Interviewer: The starting design is a nanobody against mouse PDZ domain containing protein 1, with residues numbered sequentially along each chain rather than by an antibody scheme.

Target: GSSGSSGRVVVIKKGSNGYGFYLRAGPEQKGQIIKDIEPGSPAEAAGLKNNDLVVAVNGKSVEALDHDGVVEMIRKGGDQTTLLVLDKEAESIYSLSGPSSG

Starting nanobody: QVQLVESGGGVVQPGRSLRLSCAASGSSISNYFMGWYRQAPGKQRELVASISSSGRSTNYADSVKGRFTISRDNSKNTMYLQMNSLKPEDTAVYYCYAYKVSDYTRIKGPFIEYWGQGTQVTVSS

In silico complex, binder last:
Amino acid sequence: GSSGSSGRVVVIKKGSNGYGFYLRAGPEQKGQIIKDIEPGSPAEAAGLKNNDLVVAVNGKSVEALDHDGVVEMIRKGGDQTTLLVLDKEAESIYSLSGPSSG
Amino acid sequence: QVQLVESGGGVVQPGRSLRLSCAASGSSISNYFMGWYRQAPGKQRELVASISSSGRSTNYADSVKGRFTISRDNSKNTMYLQMNSLKPEDTAVYYCYAYKVSDYTRIKGPFIEYWGQGTQVTVSS
């Protein structure tokens, strides 16, 4: 559809038990990866997926931040966080745009 | 659990410098996100600066950018705030804070933060 359809915006409202997901630092501290989404949580209901790569929080790029920095942006964002994420499949498709590898 | 004690506050003239220290005990700060808040009389507490456990991510309030520098020395279990070009508007009680972090963090409220008792900074002629 739209041009640049590489990412998804996920808006998550905090429940009584938080958002219901974990962040793990990616390889070489590159990016933050969504892990262990809790069943029945706001994160699950909002469509967040395990292994999503977080690229922005509340409209601000997190590419230059380490794990703590991204955690802080989410934790201090009030009762809601807006994440721009790339899923594993979309990231792989972009990585395969060069040499073919079936 | 970590306990935090601030020091280095005082009364200084405008344009001068102070260096605040936040000494930690009870735990190593190597696994803690840390920062400084300040509160002036009659105002709400506001973020001044923050620093990630590795020191790689820092953040500053717009009012202090270019004048204040946050740093940490994990081997001395201490965080610092170098405050240059101080202005009367910087007069406040300064508090350090910390919370524990890891490479694998559950994003779940509420947050558990540890706070110092504060140190007074007064910028006055």

How does it sit?

Designer: Every structure and outcome here comes from comparing computed interfaces, not from measurement. The binder's CDR3 loop runs along a target strand, where its residues 103, 105 and 107 make backbone hydrogen bonds with the target's Ala25, Leu23 and Phe21, respectively. Its Ile107 nestles among the target's Tyr19, Phe21, Leu23, Val71 and Ile74. CDR2 serines hydrogen-bond to the target's Asp66 and Asp68, at the start of a helix that the binder's Phe33 and Tyr99 lean against.

Interviewer: Round one puts histidine in place of Asp103 and aspartate in place of Ile112, both in CDR3. What happens?

Designer: The predicted effect is negative. Asp103 pairs its backbone with the target's Ala25, while Ile112 has no consistent target contact. The variant cannot be placed reliably, and neither mutation can be singled out.

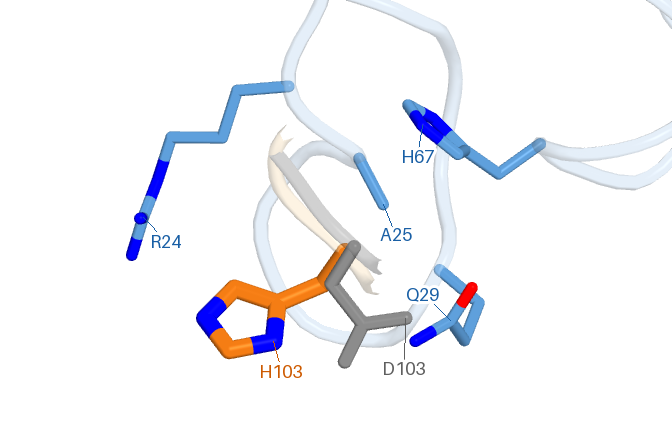
Histidine in place of Asp103 near the target's Arg24 and Ala25, with the old side chain gray, the new one orange and target residues blue. These views use one predicted model apiece and draw its polar contacts as dashes; the text follows the consensus of the predictions, so the two can differ.

Interviewer: What about phenylalanine in place of the binder's Tyr104?

Designer: It underperforms in silico. The tyrosine lies against the target's Tyr22, Arg24 and Lys35 and hydrogen-bonds to Asp36. Phenylalanine lacks only the hydroxyl, yet the binding position becomes uncertain, suggesting that a polar link to Asp36 matters.

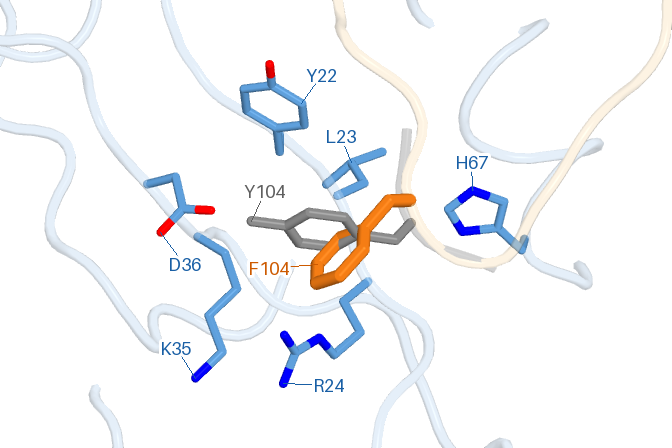
Phenylalanine in place of Tyr104, with the target's Tyr22, Arg24, Lys35 and Asp36.

Interviewer: And serine in place of Asp103, with proline in place of Lys108, both in CDR3?

Designer: Predicted affinity is much higher, and this becomes the baseline. Ser103 keeps the backbone bond to the target's Ala25. Lys108 only grazes the target's Asn17 and Gly18, whereas proline settles against Lys14 and Gly18. Removing a positive charge near the target's Lys14 may help, though this round cannot separate the mutations. The gain comes despite the binder's Tyr37 losing its hydrogen bond to the target's Lys76.

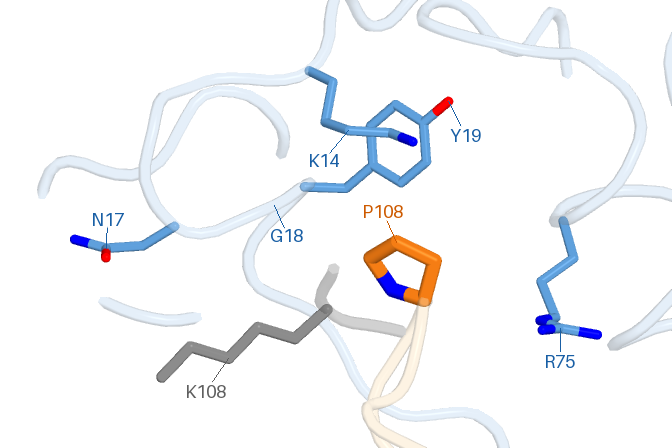
Proline in place of Lys108, near the target's Lys14, Asn17 and Gly18.

Interviewer: How does CDR3 take glutamine in place of both Pro108 and Phe111?

Designer: The calculation favors the pair, so both are carried forward. Gln108 keeps the contacts with the target's Lys14 and Gly18 and reaches Tyr19 too. Gln111 hydrogen-bonds to the target's Arg75, where phenylalanine simply rests against it. Either could contribute.

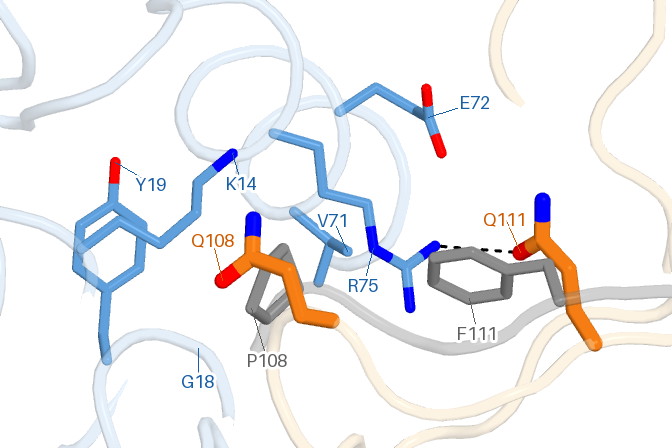
Glutamine in place of Pro108 and Phe111, with the target's Lys14, Gly18, Tyr19 and Arg75.

Interviewer: In CDR2, what comes of leucine in place of Ser52 and tyrosine in place of Ser54?

Designer: They underperform badly in silico. Both serines hydrogen-bond to the target's Asp66, and without them no dependable arrangement emerges. Leucine has no hydroxyl and tyrosine holds its own much farther out, so lost bonds or crowding could be responsible.

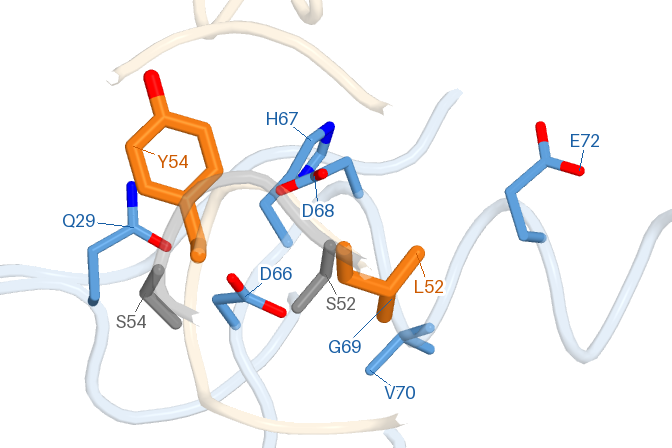
Leucine in place of Ser52 and tyrosine in place of Ser54, laid onto the earlier design's pose near the target's Asp66 and Asp68.

Interviewer: And threonine in place of Ser53, in the same loop?

Designer: Predicted affinity is lower. Serine hydrogen-bonds to the target's Asp68 through both backbone and side chain. Threonine keeps those bonds, presses against Asp68 and adds a bond to the target's Asp66, so the contacts don't explain the decline.

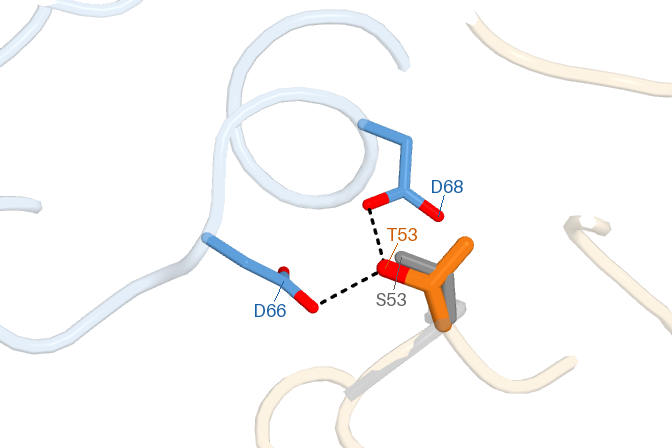
Threonine in place of Ser53, beside the target's Asp66 and Asp68.

Interviewer: Round seven has aspartate in place of Ser103 and phenylalanine in place of Gln111, both starting residues. How does it compare?

Designer: The predicted effect is neutral, and the baseline stays. Asp103 keeps the backbone bond to the target's Ala25 and adds a salt bridge with Arg24. Phe111 trades the hydrogen bond to the target's Arg75 for packing, and the binder's Tyr99 loses hold of the target's Glu72. Gains and losses may cancel, or each may matter little.

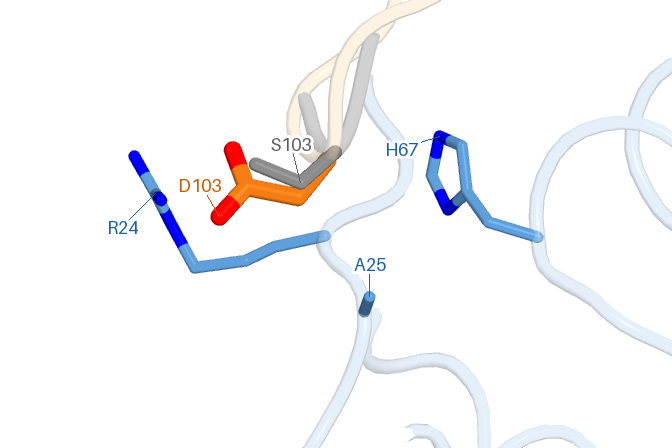
Aspartate in place of Ser103, near the target's Arg24 and Ala25.

Interviewer: What about phenylalanine in place of Gln111 alone?

Designer: It performs about the same in silico, so glutamine stays. The target's Arg75 seems equally content with an aromatic neighbor or a hydrogen-bond partner. Read with the previous round, this suggests that serine versus aspartate at binder position 103 also matters little, and that both earlier gains come mainly from position 108.

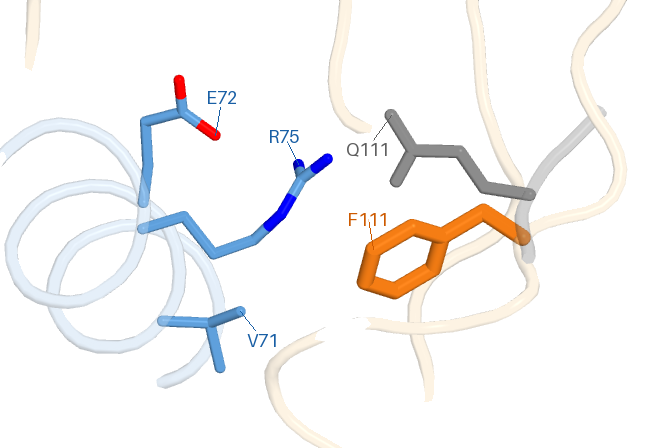
Phenylalanine in place of Gln111, near the target's Val71, Glu72 and Arg75.

Interviewer: And isoleucine in place of both Phe33 in CDR1 and Val101 in CDR3?

Designer: The calculation strongly disfavors them. Phe33 covers the target's Asp68 and Glu72, and Val101 also touches Asp68. The variant has no trustworthy placement. Trading a flat ring for a branched chain while enlarging the valine may spoil the fit against the helix, but either mutation could be enough.

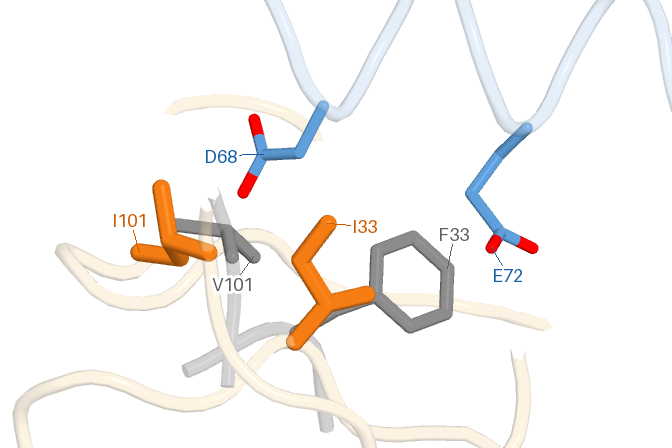
Isoleucine in place of Phe33 and Val101, by the target's Asp68 and Glu72.

Interviewer: What follows from proline in place of Ser103 and lysine in place of Gln108, in CDR3?

Designer: Predicted affinity is much lower. Proline retains the backbone bond to the target's Ala25, though it may constrain the loop. Lysine gives up glutamine's fit against the target's Lys14, Gly18 and Tyr19, merely brushing Gly18 and Arg75, and the binder's Gln111 loses its bond to that arginine. A positive charge between basic target residues is a plausible, unisolated cause.

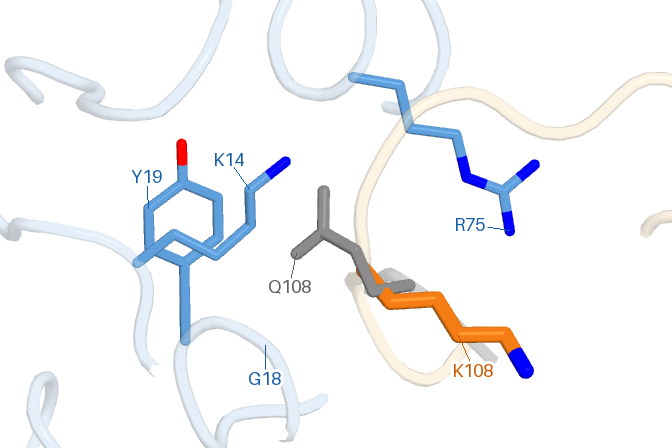
Lysine in place of Gln108, among the target's Lys14, Gly18, Tyr19 and Arg75.

Interviewer: Also in CDR3, how about lysine in place of Tyr99 and valine in place of Gly109?

Designer: The predicted effect is strongly negative. Tyrosine lies against the target's Glu72 and hydrogen-bonds to it. Lysine makes a salt bridge there but brings its charge close to the target's Arg75. Val109 gains a backbone bond to Arg75, which glycine hardly touches. Repulsion or lost glycine flexibility may outweigh the new bonds.

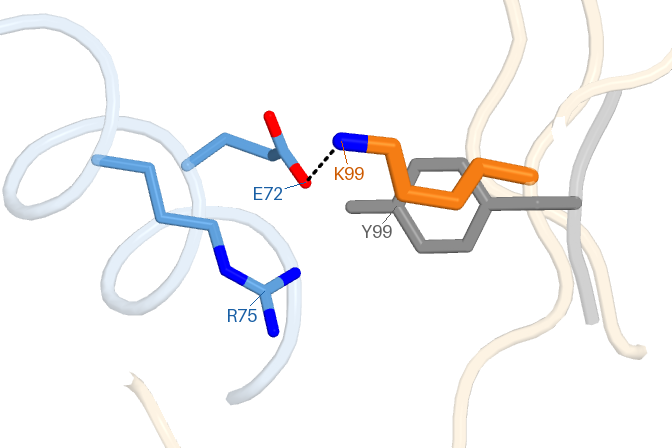
Lysine in place of Tyr99, near the target's Glu72 and Arg75.

Interviewer: And asparagine in place of Ser53 in CDR2, with tryptophan in place of Thr105 in CDR3?

Designer: That pair is heavily disfavored by the calculation. Thr105 pairs with the backbone of the target's Leu23, hydrogen-bonds to His67 and touches Val71. Tryptophan is probably too large for that space, while asparagine may disturb the serine's bonds to the target's Asp68. The modelled complex is too uncertain to say which.

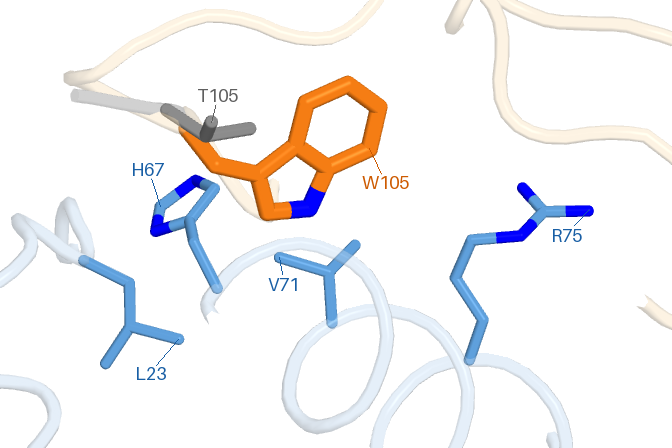
Tryptophan in place of Thr105, with the target's Leu23, His67 and Val71.

Interviewer: What about tyrosine in place of Ser52 in CDR2 and glutamate in place of Arg106 in CDR3?

Designer: They underperform by a wide margin in silico, leaving the docking unresolved. Arg106 forms a salt bridge with the target's Glu38, lies along Tyr22 and bonds to the backbone of Asn17. Glutamate would face Glu38 with a like charge. Tyrosine also removes the small hydroxyl-bearing partner of the target's Asp66, so both are suspects.

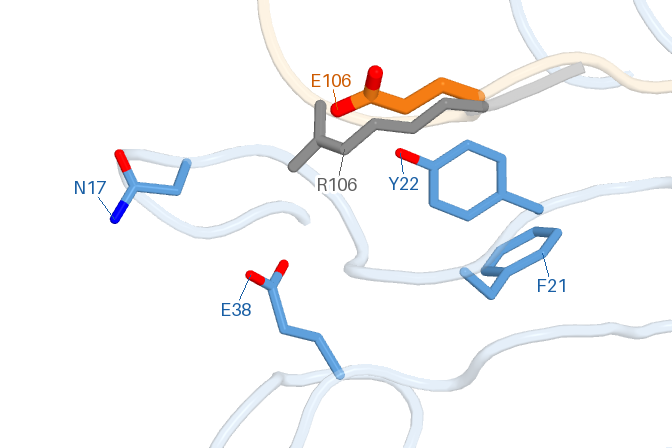
Glutamate in place of Arg106, near the target's Asn17, Tyr22 and Glu38.

Interviewer: How does tyrosine in place of Ser57 fare in CDR2?

Designer: It outperforms the baseline in silico and replaces it. In the preceding baseline, serine only skims the target's Leu65, Asp66 and Gly69. Tyrosine spreads over Leu65, Gly69, Glu72 and Met73. Glycine has no side chain, so the helix probably offers room for a ring there, with leucine and methionine providing a nonpolar rim.

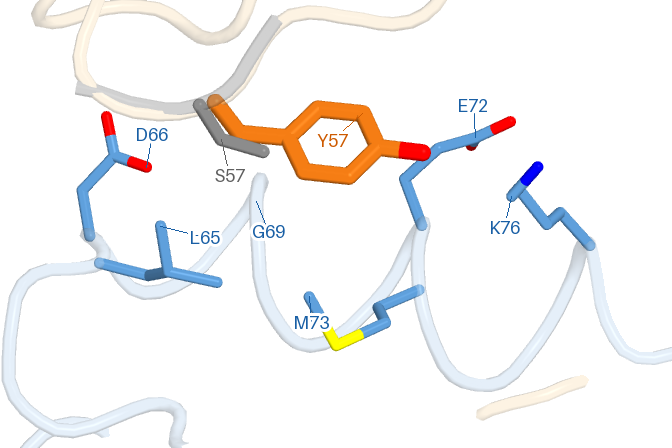
Tyrosine in place of Ser57, with the target's Leu65, Gly69, Glu72 and Met73.

Interviewer: Then glutamine in place of Tyr57, with lysine in place of Val101 in CDR3?

Designer: Predicted affinity is far lower, and no reliable complex emerges. Glutamine removes the ring covering the target's helix, while lysine puts a long chain where compact valine meets the target's Asp68. An opposite charge nearby is evidently no guarantee, though the mutations' shares are unknown.

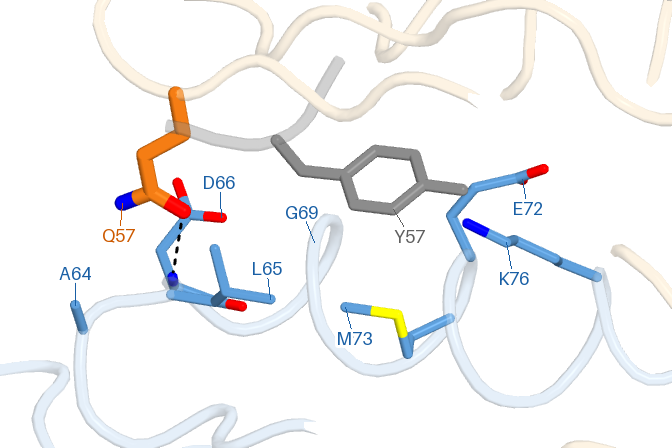
Glutamine in place of Tyr57, near the target's Leu65, Gly69 and Met73.

Interviewer: And arginine in place of Ser54 in CDR2, with lysine in place of Tyr104 in CDR3?

Designer: The calculation is indifferent, so the baseline stands. Arg54 loses serine's side-chain bond to the target's Asp66 but keeps the backbone bond and reaches Gln29. Lys104 still lies against the target's Tyr22 and Arg24, loses Lys35, and forms a salt bridge with Asp36. Set beside the phenylalanine result, this suggests that a partner for Asp36 matters more than a ring, although the two mutations might offset each other.

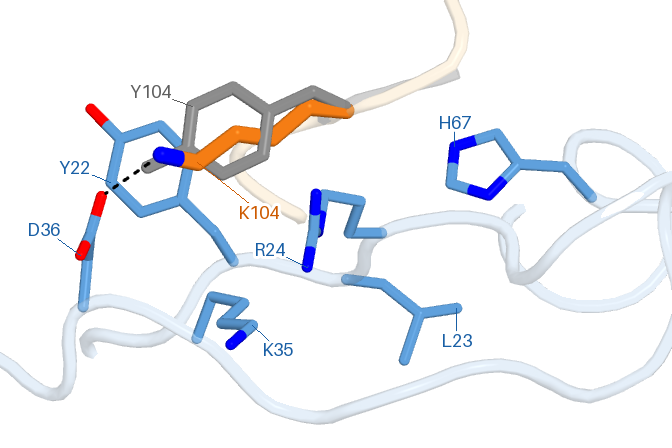
Lysine in place of Tyr104, with the target's Tyr22, Arg24 and Asp36.

Interviewer: What about isoleucine in place of both Arg56 in CDR2 and Arg106 in CDR3?

Designer: The predicted effect is sharply negative. Position 56 shifts its contact from the target's Asp66 to Leu65. Ile106 keeps the target's Tyr22 and gains a backbone bond to Arg75, but loses the links to Glu38 and Asn17. The binder's Ile107 also loses its backbone pairing with the target's Phe21. Arg106 may help hold the loop on the strand, though it is not changed alone.

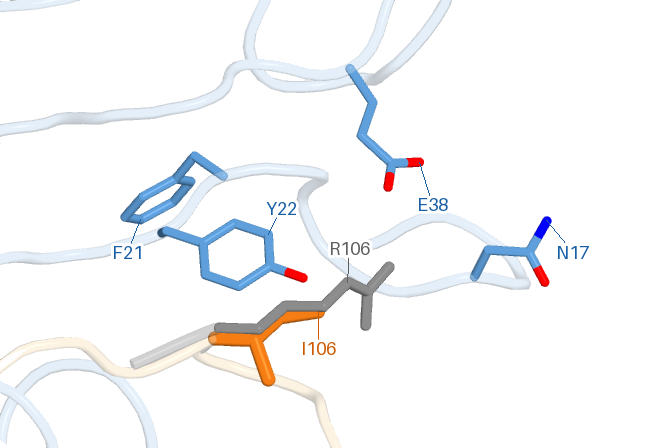
Isoleucine in place of Arg106, near the target's Asn17, Phe21, Tyr22 and Glu38.

Interviewer: And threonine in place of Tyr57 by itself?

Designer: It is disfavored by the calculation. Threonine hydrogen-bonds to the target's Asp66 and still touches Gly69, but no longer reaches Leu65, Glu72 or Met73. Broad coverage appears to be worth more here than an added hydrogen bond.

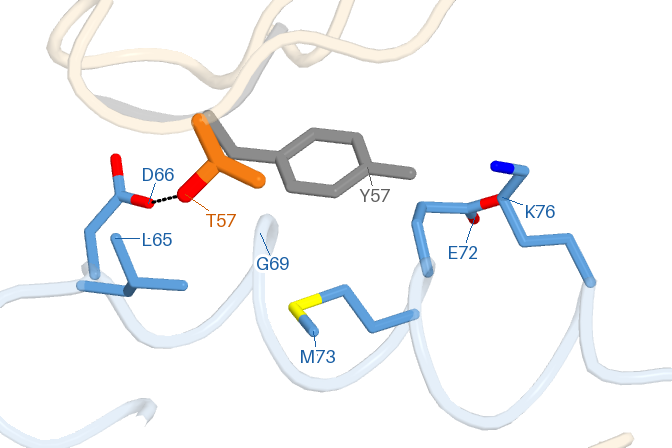
Threonine in place of Tyr57, with the target's Leu65, Asp66, Gly69 and Met73.

Interviewer: How does CDR3 take lysine in place of Gln108 and proline in place of Ile112?

Designer: Predicted affinity is lower. Glutamine fits against the target's Lys14, Gly18 and Tyr19 and bonds to the Tyr19 backbone. Lysine exchanges all that for a backbone bond to the target's Arg75, which again loses its bond to the binder's Gln111. Neither residue at 112 has a lasting target contact, so lysine is the likelier cause, although proline could alter the loop.

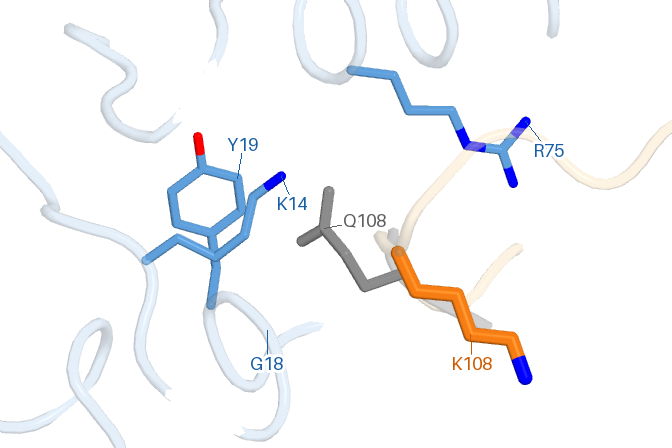
Lysine in place of Gln108, near the target's Lys14, Gly18, Tyr19 and Arg75.

Interviewer: Which design comes out best overall?

Designer: The baseline from round fourteen, carrying Tyr57, Ser103, Gln108 and Gln111. It far outperforms the start in silico, and its interface is predicted with confidence.

Final nanobody: QVQLVESGGGVVQPGRSLRLSCAASGSSISNYFMGWYRQAPGKQRELVASISSSGRYTNYADSVKGRFTISRDNSKNTMYLQMNSLKPEDTAVYYCYAYKVSSYTRIQGPQIEYWGQGTQVTVSS

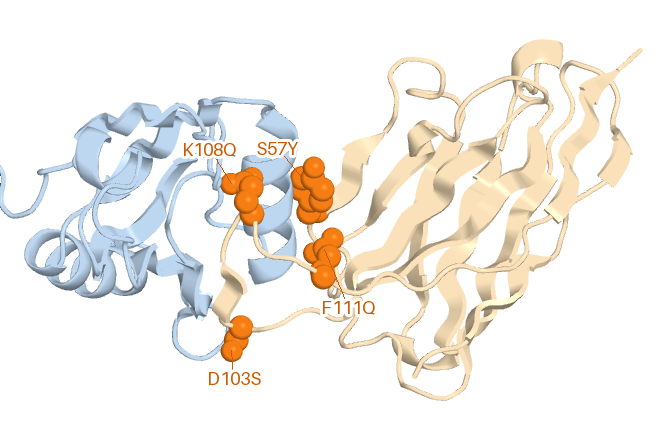
The whole final complex, with the target pale blue, the binder pale orange and side chains that differ from the start as orange spheres.

Interviewer: So what does this target want from a binder?

Designer: The predictions favor a CDR3 paired along the target's strand. Their preferred designs keep compact Thr105 by the target's His67 and Ile107 in the hydrophobic pocket, although that isoleucine is never varied. Binder position 104 appears to need a hydrogen-bond donor or positive charge for the target's Asp36, and 106 an arginine for its Glu38. At 108, uncharged glutamine suits the target's loop around Lys14 and Tyr19. Position 103 accepts serine or aspartate, and 111 glutamine or phenylalanine.

Along the helix, they favor binder serines at 52 and 53 facing the target's Asp66 and Asp68, with Phe33, Tyr99 and Val101 retained and a broad ring at 57 over the target's Gly69 and Met73.

They argue against removing the hydroxyl from binder residue 104 or putting threonine at 53 or 57. With less certainty, since these come from paired mutations, they also discourage bulk at 52, 101 or 105, loss of Arg106, and lysine at 99 or 108, close to the target's own positive charges.